# Redesigning a minibinder against the damage-inducible protein DinB from Shouchella

Target sequence: MNAQAHRLYDYHVWANNKVFAHLNAQEEGLLTRQVTSVFSSIAEVLTHIYTADITWLNVMQGKNFNEIVEIKTEKSKQVAGAPLAVYQEAYQEIAQNFRQFFAANDLSRPIEIEHRRFGKLVCPLEDLVFHVANHGTYHRGNITAMLRQLGLTGVPTDYVFFKYL

Starting binder: RPFTEEEREARGKMLDELDILKAALGLNLSEEERAEIQREIEIFEEILTENGGHLSEELLALYRRGKANGDEIRDVVLEYAARRAQ

Here is the predicted structure of the unmutated complex.
């Protein structure tokens, strides 16, 4: 039973949608406006979250490193520098793909992955879903900080707010 | 000026690697390993933030060569940093 992983992924989607709703209410040009950060703009953060989600879904599907790099590069090109609607559609597509994967797989099943720096990891698939949601949360914090640097309000995406729905 | 497609691509790989480097600090590391990773993080953060985030022509040339050779972005950036430190 993978109810916790499904719920955390639903949170990830909800939190992303809160960010999109907030950004959609702002003036044009906000996404690419330069800020003082390792991420030069909100658009770079949105691209980073998106390609990380793509990466981990393809890891869960058993693809090799070269396949994942190729897919990630192609998907990054499709969204980088694009209007908000393009990012929103891309995020909807990856969420649909994750849900198709959940429907077809037992998330308690172990997977073995190997990372050139971290070495071998054996964990259940659900742990990678937890990672996707946590990684998204980490970088959504960057977006809130960027919004405040630009004189705008941040986006409240605390998990507890999702629970009240 | 906007980033070129090449700059966006290279920056994206650098940002991904920065996540990996920061996560590596959570491993059970020797003092030497931790110091090396911390130095690498500082190099990446400096390059990503300096000059409005734009990448130098030297770094982009190294990036192109590294792509052709299958080199990882970490090695490309560290080579660039070593060249400019002399």
């Amino acid at each position: 039973m993978n109810a916790q992983a499904h719920r955390l992924y639903d949170y990830h989607v909800w939190a992303n949608n809160k960010v999109f709703a907030h950004l959609n209410a702002q003036e044009e040009g906000l996404l690419t406006r330069q800020v003082t950060s390792v991420f030069s703009s909100i658009a770079e953060v949105l691209t980073h979250i998106y390609t990380a989600d793509i990466t981990w879904l393809n890891v869960m599907q058993g693809k090799n490193f070269n396949e994942i790099v190729e897919i990630k590069t192609e998907k990054s090109k499709q969204v980088a520098g694009a209007p908000l609607a393009v990012y929103q559609e891309a995020y909807q597509e990856i969420a649909q793909n994750f849900r198709q994967f959940f429907a077809a797989n037992d998330l308690s099943r172990p997977i073995e992955i190997e990372h050139r720096r971290f070495g071998k990891l054996v964990c259940p698939l659900e742990d990678l879903v937890f990672h996707v949601a946590n990684h998204g949360t980490y970088h959504r914090g960057n977006i809130t900080a960027m919004l405040r640097q630009l004189g705008l309000t941040g986006v409240p995406t605390d998990y507890v707010f999702f629970k009240y729905l | 000026r906007p980033f070129t497609e090449e700059e966006r691509e290279a920056r994206g790989k650098m940002l991904d690697e920065l996540d990996i480097l920061k996560a590596a600090l959570g491993l059970n590391l020797s003092e030497e390993e931790r110091a090396e990773i911390q130095r690498e993080i500082e190099i990446f953060e400096e390059i990503l933030t300096e000059n409005g985030g734009h990448l130098s022509e030297e770094l982009l040339a190294l990036y192109r060569r590294g792509k052709a050779n299958g080199d990882e972005i970490r090695d490309v950036v560290l080579e660039y940093a070593a060249r400019r430190a002399q």

All structures and outcomes here were computed, and none was tested by experiment.

## Isoleucine 20 to methionine

Checked in silico, isoleucine 20 to methionine looked like an upgrade and became the parent sequence. In the binder's first helix, Ile20 had rested against the target's His115 and Phe118. Met20 kept Phe118, while binder Asp16 gained a hydrogen bond to target Thr51. The flexible, unbranched side chain may have let the helix settle better.

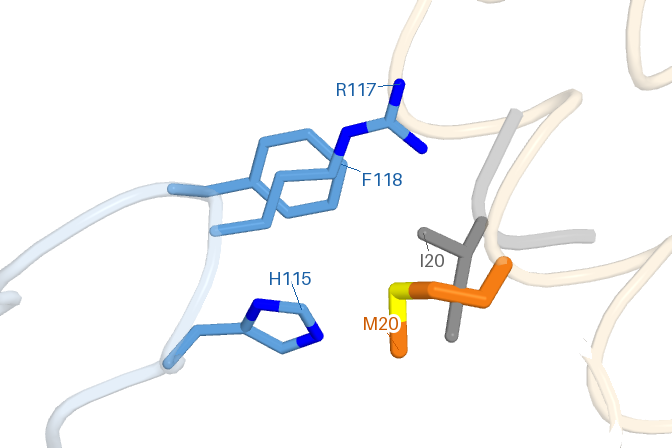
Isoleucine 20 (old, gray) to methionine (new, orange), with target His115, Arg117 and Phe118 in blue. Dashes in these pictures mark polar contacts in a single prediction; some don't hold up in repeat predictions, and the text doesn't count them.

## Phenylalanine 3 to alanine, glutamate 36 to alanine, glutamate 72 to glycine

These three replacements left predicted binding about the same and were not kept. The binder's loop residue Phe3 lost target Ser40, Glu36 in the second helix lost a faint contact with target Arg117, and loop residue Glu72 lost target Phe65 and its salt bridge to Arg116. Together, these contacts seemed dispensable.

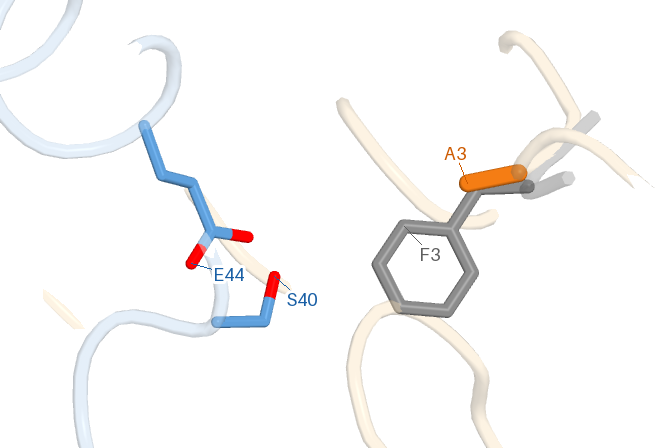
Phenylalanine 3 to alanine, with target Ser40 and Glu44.

## Glutamate 33 to phenylalanine

Relative to the parent sequence, glutamate 33 to phenylalanine strengthened the modelled association and was carried forward. Glu33, in the binder's second helix, had made no lasting contact. Phe33 lay against the target's Arg117 and Phe118, plausibly helping because an aromatic ring suits both arginine's flat charged group and another ring.

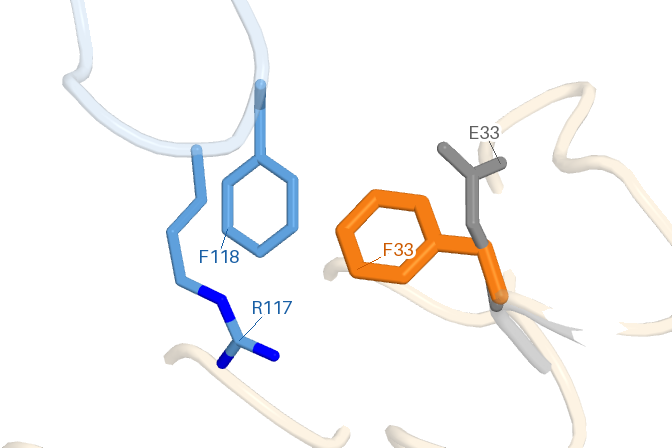
Glutamate 33 to phenylalanine, with target Arg117 and Phe118.

## Phenylalanine 3 to leucine, arginine 8 to tryptophan, lysine 13 to phenylalanine

With these replacements in place, the mutant was predicted to outperform the parent sequence, and succeeded it. Binder Leu3 only grazed target Ser40 and Glu44. In the first helix, Trp8 spread over the target's Ala43, Glu44, Ala80 and Gly81, where arginine had reached just Ala80. Phe13 exchanged lysine's contact with target Thr73 for Val69 and Lys72. The rings probably buried more surface, though no replacement could be credited alone.

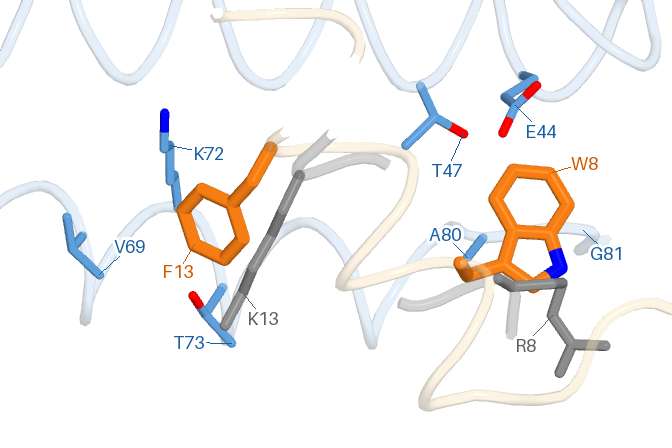
Arginine 8 to tryptophan and lysine 13 to phenylalanine, with target residues including Glu44, Val69, Lys72 and Ala80.

## Leucine 15 to phenylalanine

In silico, leucine 15 to phenylalanine looked like a wash, so leucine stayed. In the binder's first helix, Leu15 sat against the target's Val38, Phe39 and Glu44. The ring added target His48, but binder Leu18 lost Val38, perhaps offsetting the gain.

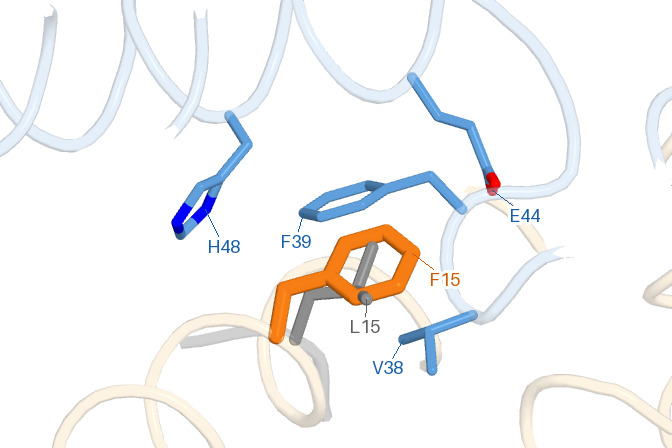
Leucine 15 to phenylalanine, with target Val38, Phe39, Glu44 and His48.

## Leucine 15 to proline

When leucine 15 to proline was examined, predicted binding fell sharply and the mutant was dropped. No reliable complex emerged. Proline lacks the backbone hydrogen a helix needs, so it probably distorted the binder's first helix while removing leucine's cover of target Val38 and Phe39.

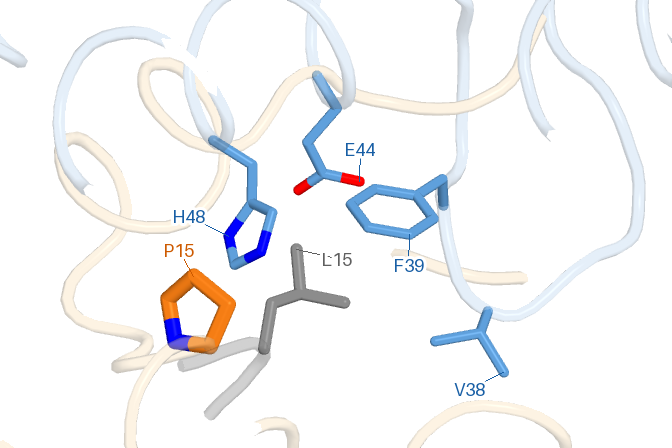
Leucine 15 to proline, laid onto the parent's pose, with target Val38, Phe39, Glu44 and His48.

## Alanine 24 to leucine

Compared with the parent sequence, alanine 24 to leucine weakened the computed association and was discarded. Ala24, in the binder's first helix, had touched target Phe118. Leucine also reached target Arg117, but binder Phe33 lost both residues and Glu36 lost its salt bridge to Arg117, suggesting crowding.

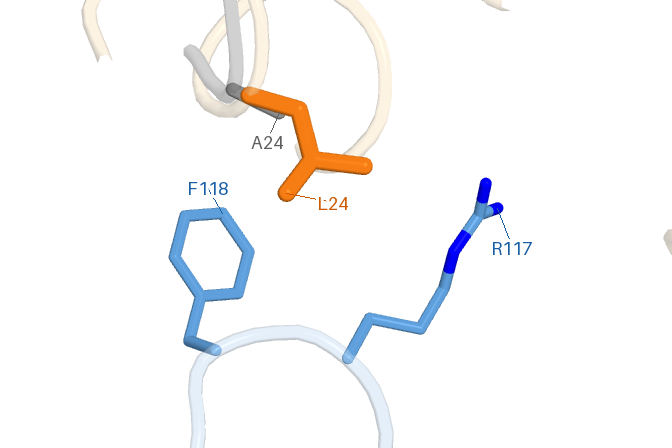
Alanine 24 to leucine, with target Arg117 and Phe118.

## Leucine 15 to tyrosine, aspartate 16 to asparagine, methionine 20 to valine

Carrying these first-helix replacements, the mutant fell far below the parent sequence in predicted binding and was set aside. Binder Tyr15 added target His48 and a hydrogen bond to Glu44, while Val20 touched target His115 and Phe118, as methionine had in this parent. Asn16 kept aspartate's hydrogen bond to target His48 but lost the salt bridge to Lys72. The missing charge may have mattered, but the effects could not be separated.

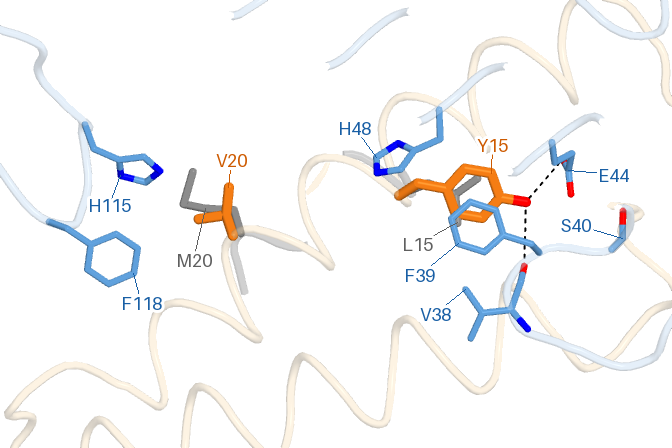
Leucine 15 to tyrosine and methionine 20 to valine, with target residues including Val38, Glu44, His48 and Phe118.

## Leucine 21 to phenylalanine

Tested computationally, leucine 21 to phenylalanine made little difference and was not adopted. Both side chains, in the binder's first helix, merely brushed target Arg117, so the ring apparently found little to grip.

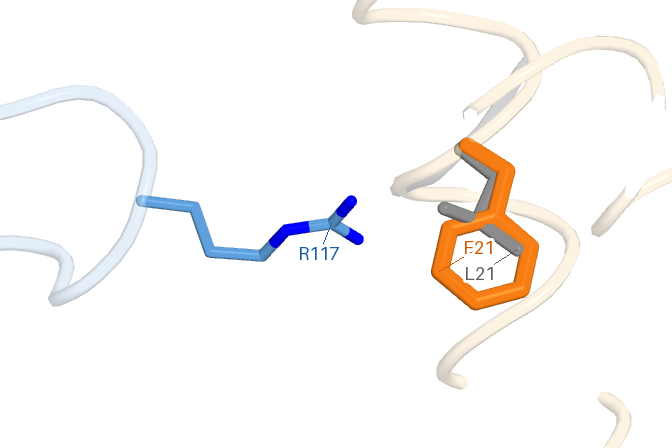
Leucine 21 to phenylalanine, with target Arg117.

## Alanine 24 to glutamine

Alanine 24 to glutamine diminished predicted binding, and alanine stayed. Binder Gln24 kept target Phe118 and hydrogen-bonded to Arg117, which also gained salt bridges. Farther away, binder Glu5 lost target Lys77 and Phe13 lost target Lys72. As with leucine, a larger side chain here seemed to disturb contacts elsewhere.

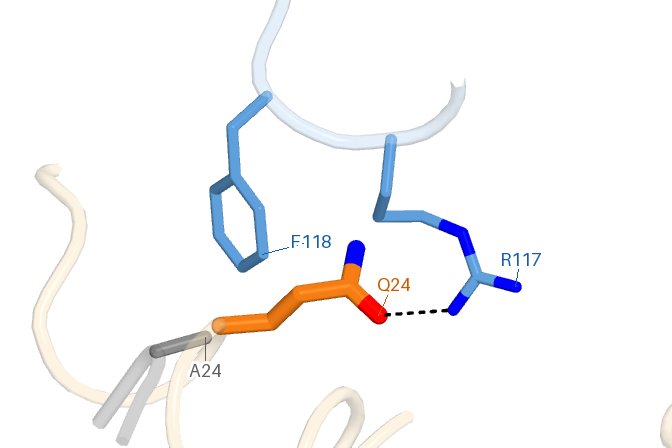
Alanine 24 to glutamine, with target Arg117 and Phe118.

## Leucine 15 to glutamate, aspartate 16 to histidine, glycine 52 to leucine

Relative to the parent sequence, these replacements greatly weakened the modelled association and were rejected. The mutant had no dependable placement on the target. Binder Glu15 would bring a negative charge beside the target's hydrophobic Val38 and acidic Glu44, and His16 would forfeit the salt bridge to target Lys72. Leu52 might strain the binder loop whose backbone had bonded to target Gln34. Any of these could have contributed.

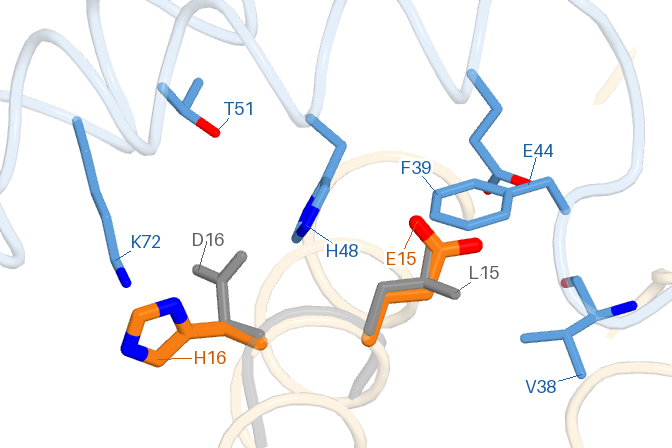
Leucine 15 to glutamate and aspartate 16 to histidine, laid onto the parent's pose, with target residues including Val38, Glu44, His48 and Lys72.

## Arginine 74 to histidine

With arginine 74 changed to histidine, the mutant roughly matched the parent sequence in prediction and was not kept. Arg74, in the binder's fourth helix, had lain against the like-charged target Arg117. Histidine hydrogen-bonded to it instead, and binder Asp75 paired with target Arg116. These contacts did not explain why nothing improved.

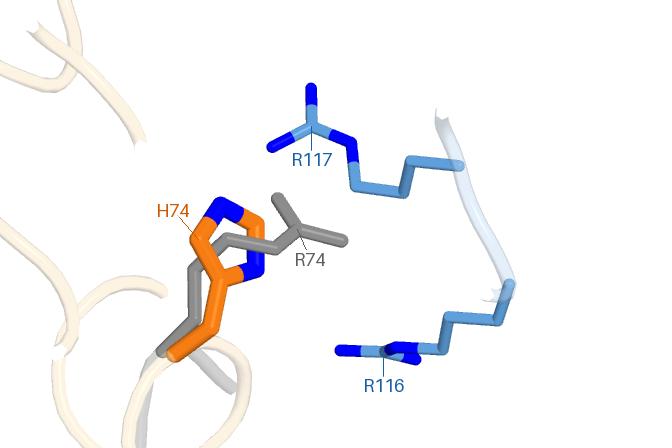
Arginine 74 to histidine, with target Arg116 and Arg117.

## Aspartate 16 to serine

Checked in silico, aspartate 16 to serine looked like a severe downgrade and was dropped. Binder Ser16 touched target Phe65 and hydrogen-bonded to Lys72, but aspartate's salt bridge to Lys72 and bond to His48 were gone. The binder shifted, and its Trp8 left target Ala43 and Glu44. The carboxylate had probably anchored the first helix.

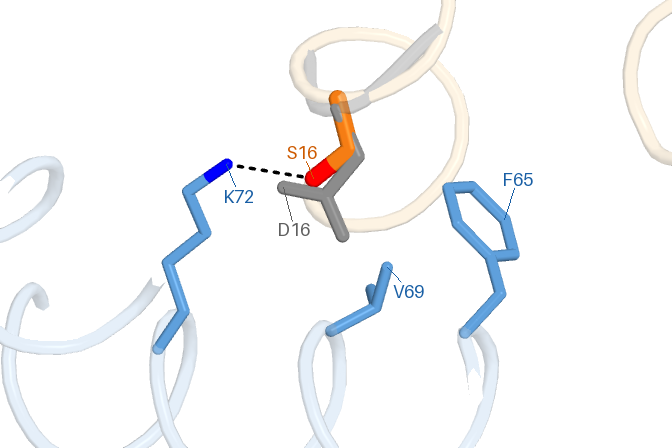
Aspartate 16 to serine, with the old binder laid onto the new pose beside target Phe65, Val69 and Lys72.

## Tryptophan 8 to tyrosine

Tryptophan 8 to tyrosine left expected binding essentially unaffected, so tryptophan remained. Binder Tyr8 gave up target Ala43 but kept Glu44, Ala80 and Gly81, suggesting that either ring covered enough of this patch.

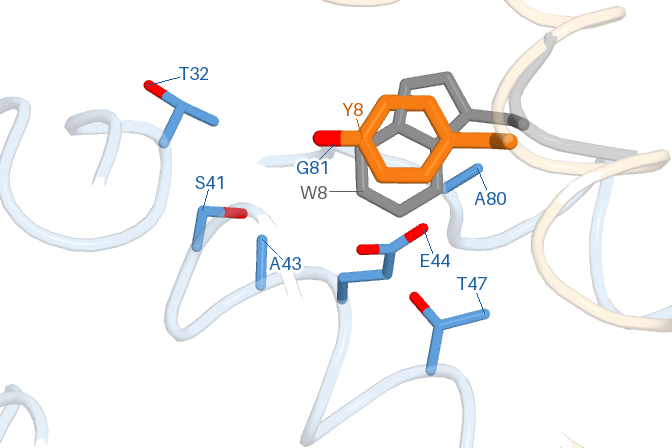
Tryptophan 8 to tyrosine, with target residues including Ala43, Glu44, Ala80 and Gly81.

## Leucine 15 to tyrosine

Against the parent sequence, leucine 15 to tyrosine alone weakened the predicted association and was discarded. Binder Tyr15 kept leucine's contacts, reached target His48, and hydrogen-bonded to Glu44 and the Val38 backbone. Since phenylalanine was tolerated, burying the hydroxyl may have cost more than those bonds repaid. The earlier triple mutant containing Tyr15 fell further, implicating its other replacements too.

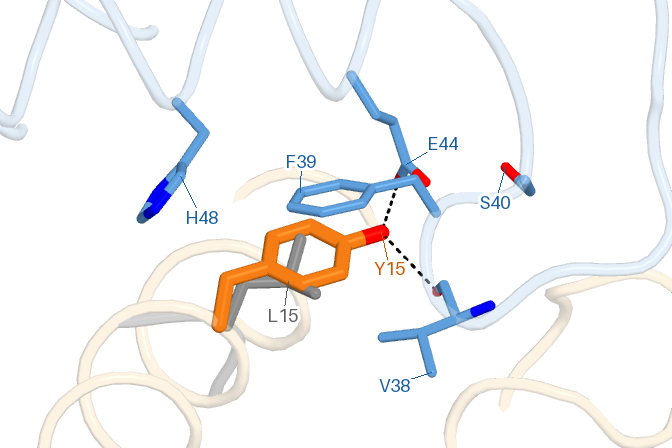
Leucine 15 to tyrosine, with target Val38, Phe39, Ser40, Glu44 and His48.

## Glutamate 72 to tryptophan

With glutamate 72 changed to tryptophan, predicted binding was about level with the parent sequence, which was retained. This binder loop position traded a salt bridge to target Arg116 for packing against His115, Arg116 and Arg117, apparently an even exchange.

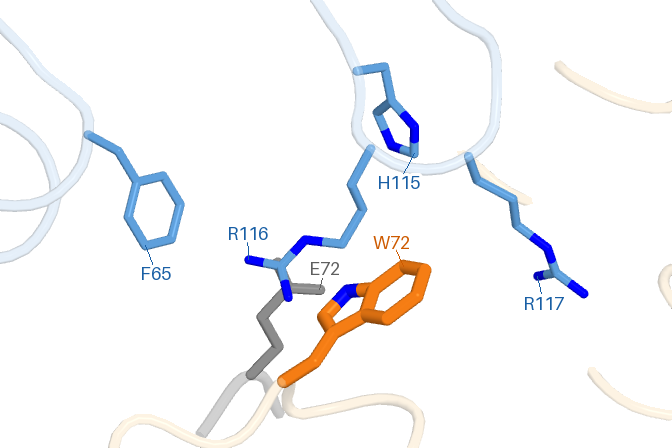
Glutamate 72 to tryptophan, with target Phe65, His115, Arg116 and Arg117.

## What the predictions favor against DinB

The best design carried Leu3, Trp8, Phe13, Met20 and Phe33. It was predicted to bind far better than the start, with a confidently modelled interface.

Final binder: RPLTEEEWEARGFMLDELDMLKAALGLNLSEEFRAEIQREIEIFEEILTENGGHLSEELLALYRRGKANGDEIRDVVLEYAARRAQ

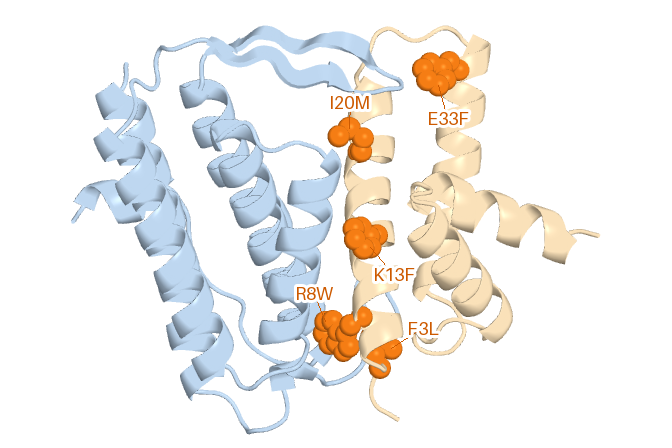
The final complex, with the target pale blue, the binder pale orange and side chains differing from the start as orange spheres.

The predictions favored a first helix anchored by aspartate 16, facing target His48 and Lys72, and by leucine or phenylalanine at 15, over target Val38 and Phe39. Binder Asp19 bonded to target His48, His135 and His139, and Arg11 to target Val38 and Glu44, though neither was varied.

Around target Phe118, the models preferred methionine to isoleucine at binder position 20, a small alanine at 24 and phenylalanine at 33. Aromatic rings at 8 and 13 belonged to a successful combination, while positions 21, 72 and 74 tolerated the replacements tried. The changes to avoid were loss of the carboxylate at 16, proline or tyrosine at 15, and added bulk at 24, even when they created new contacts.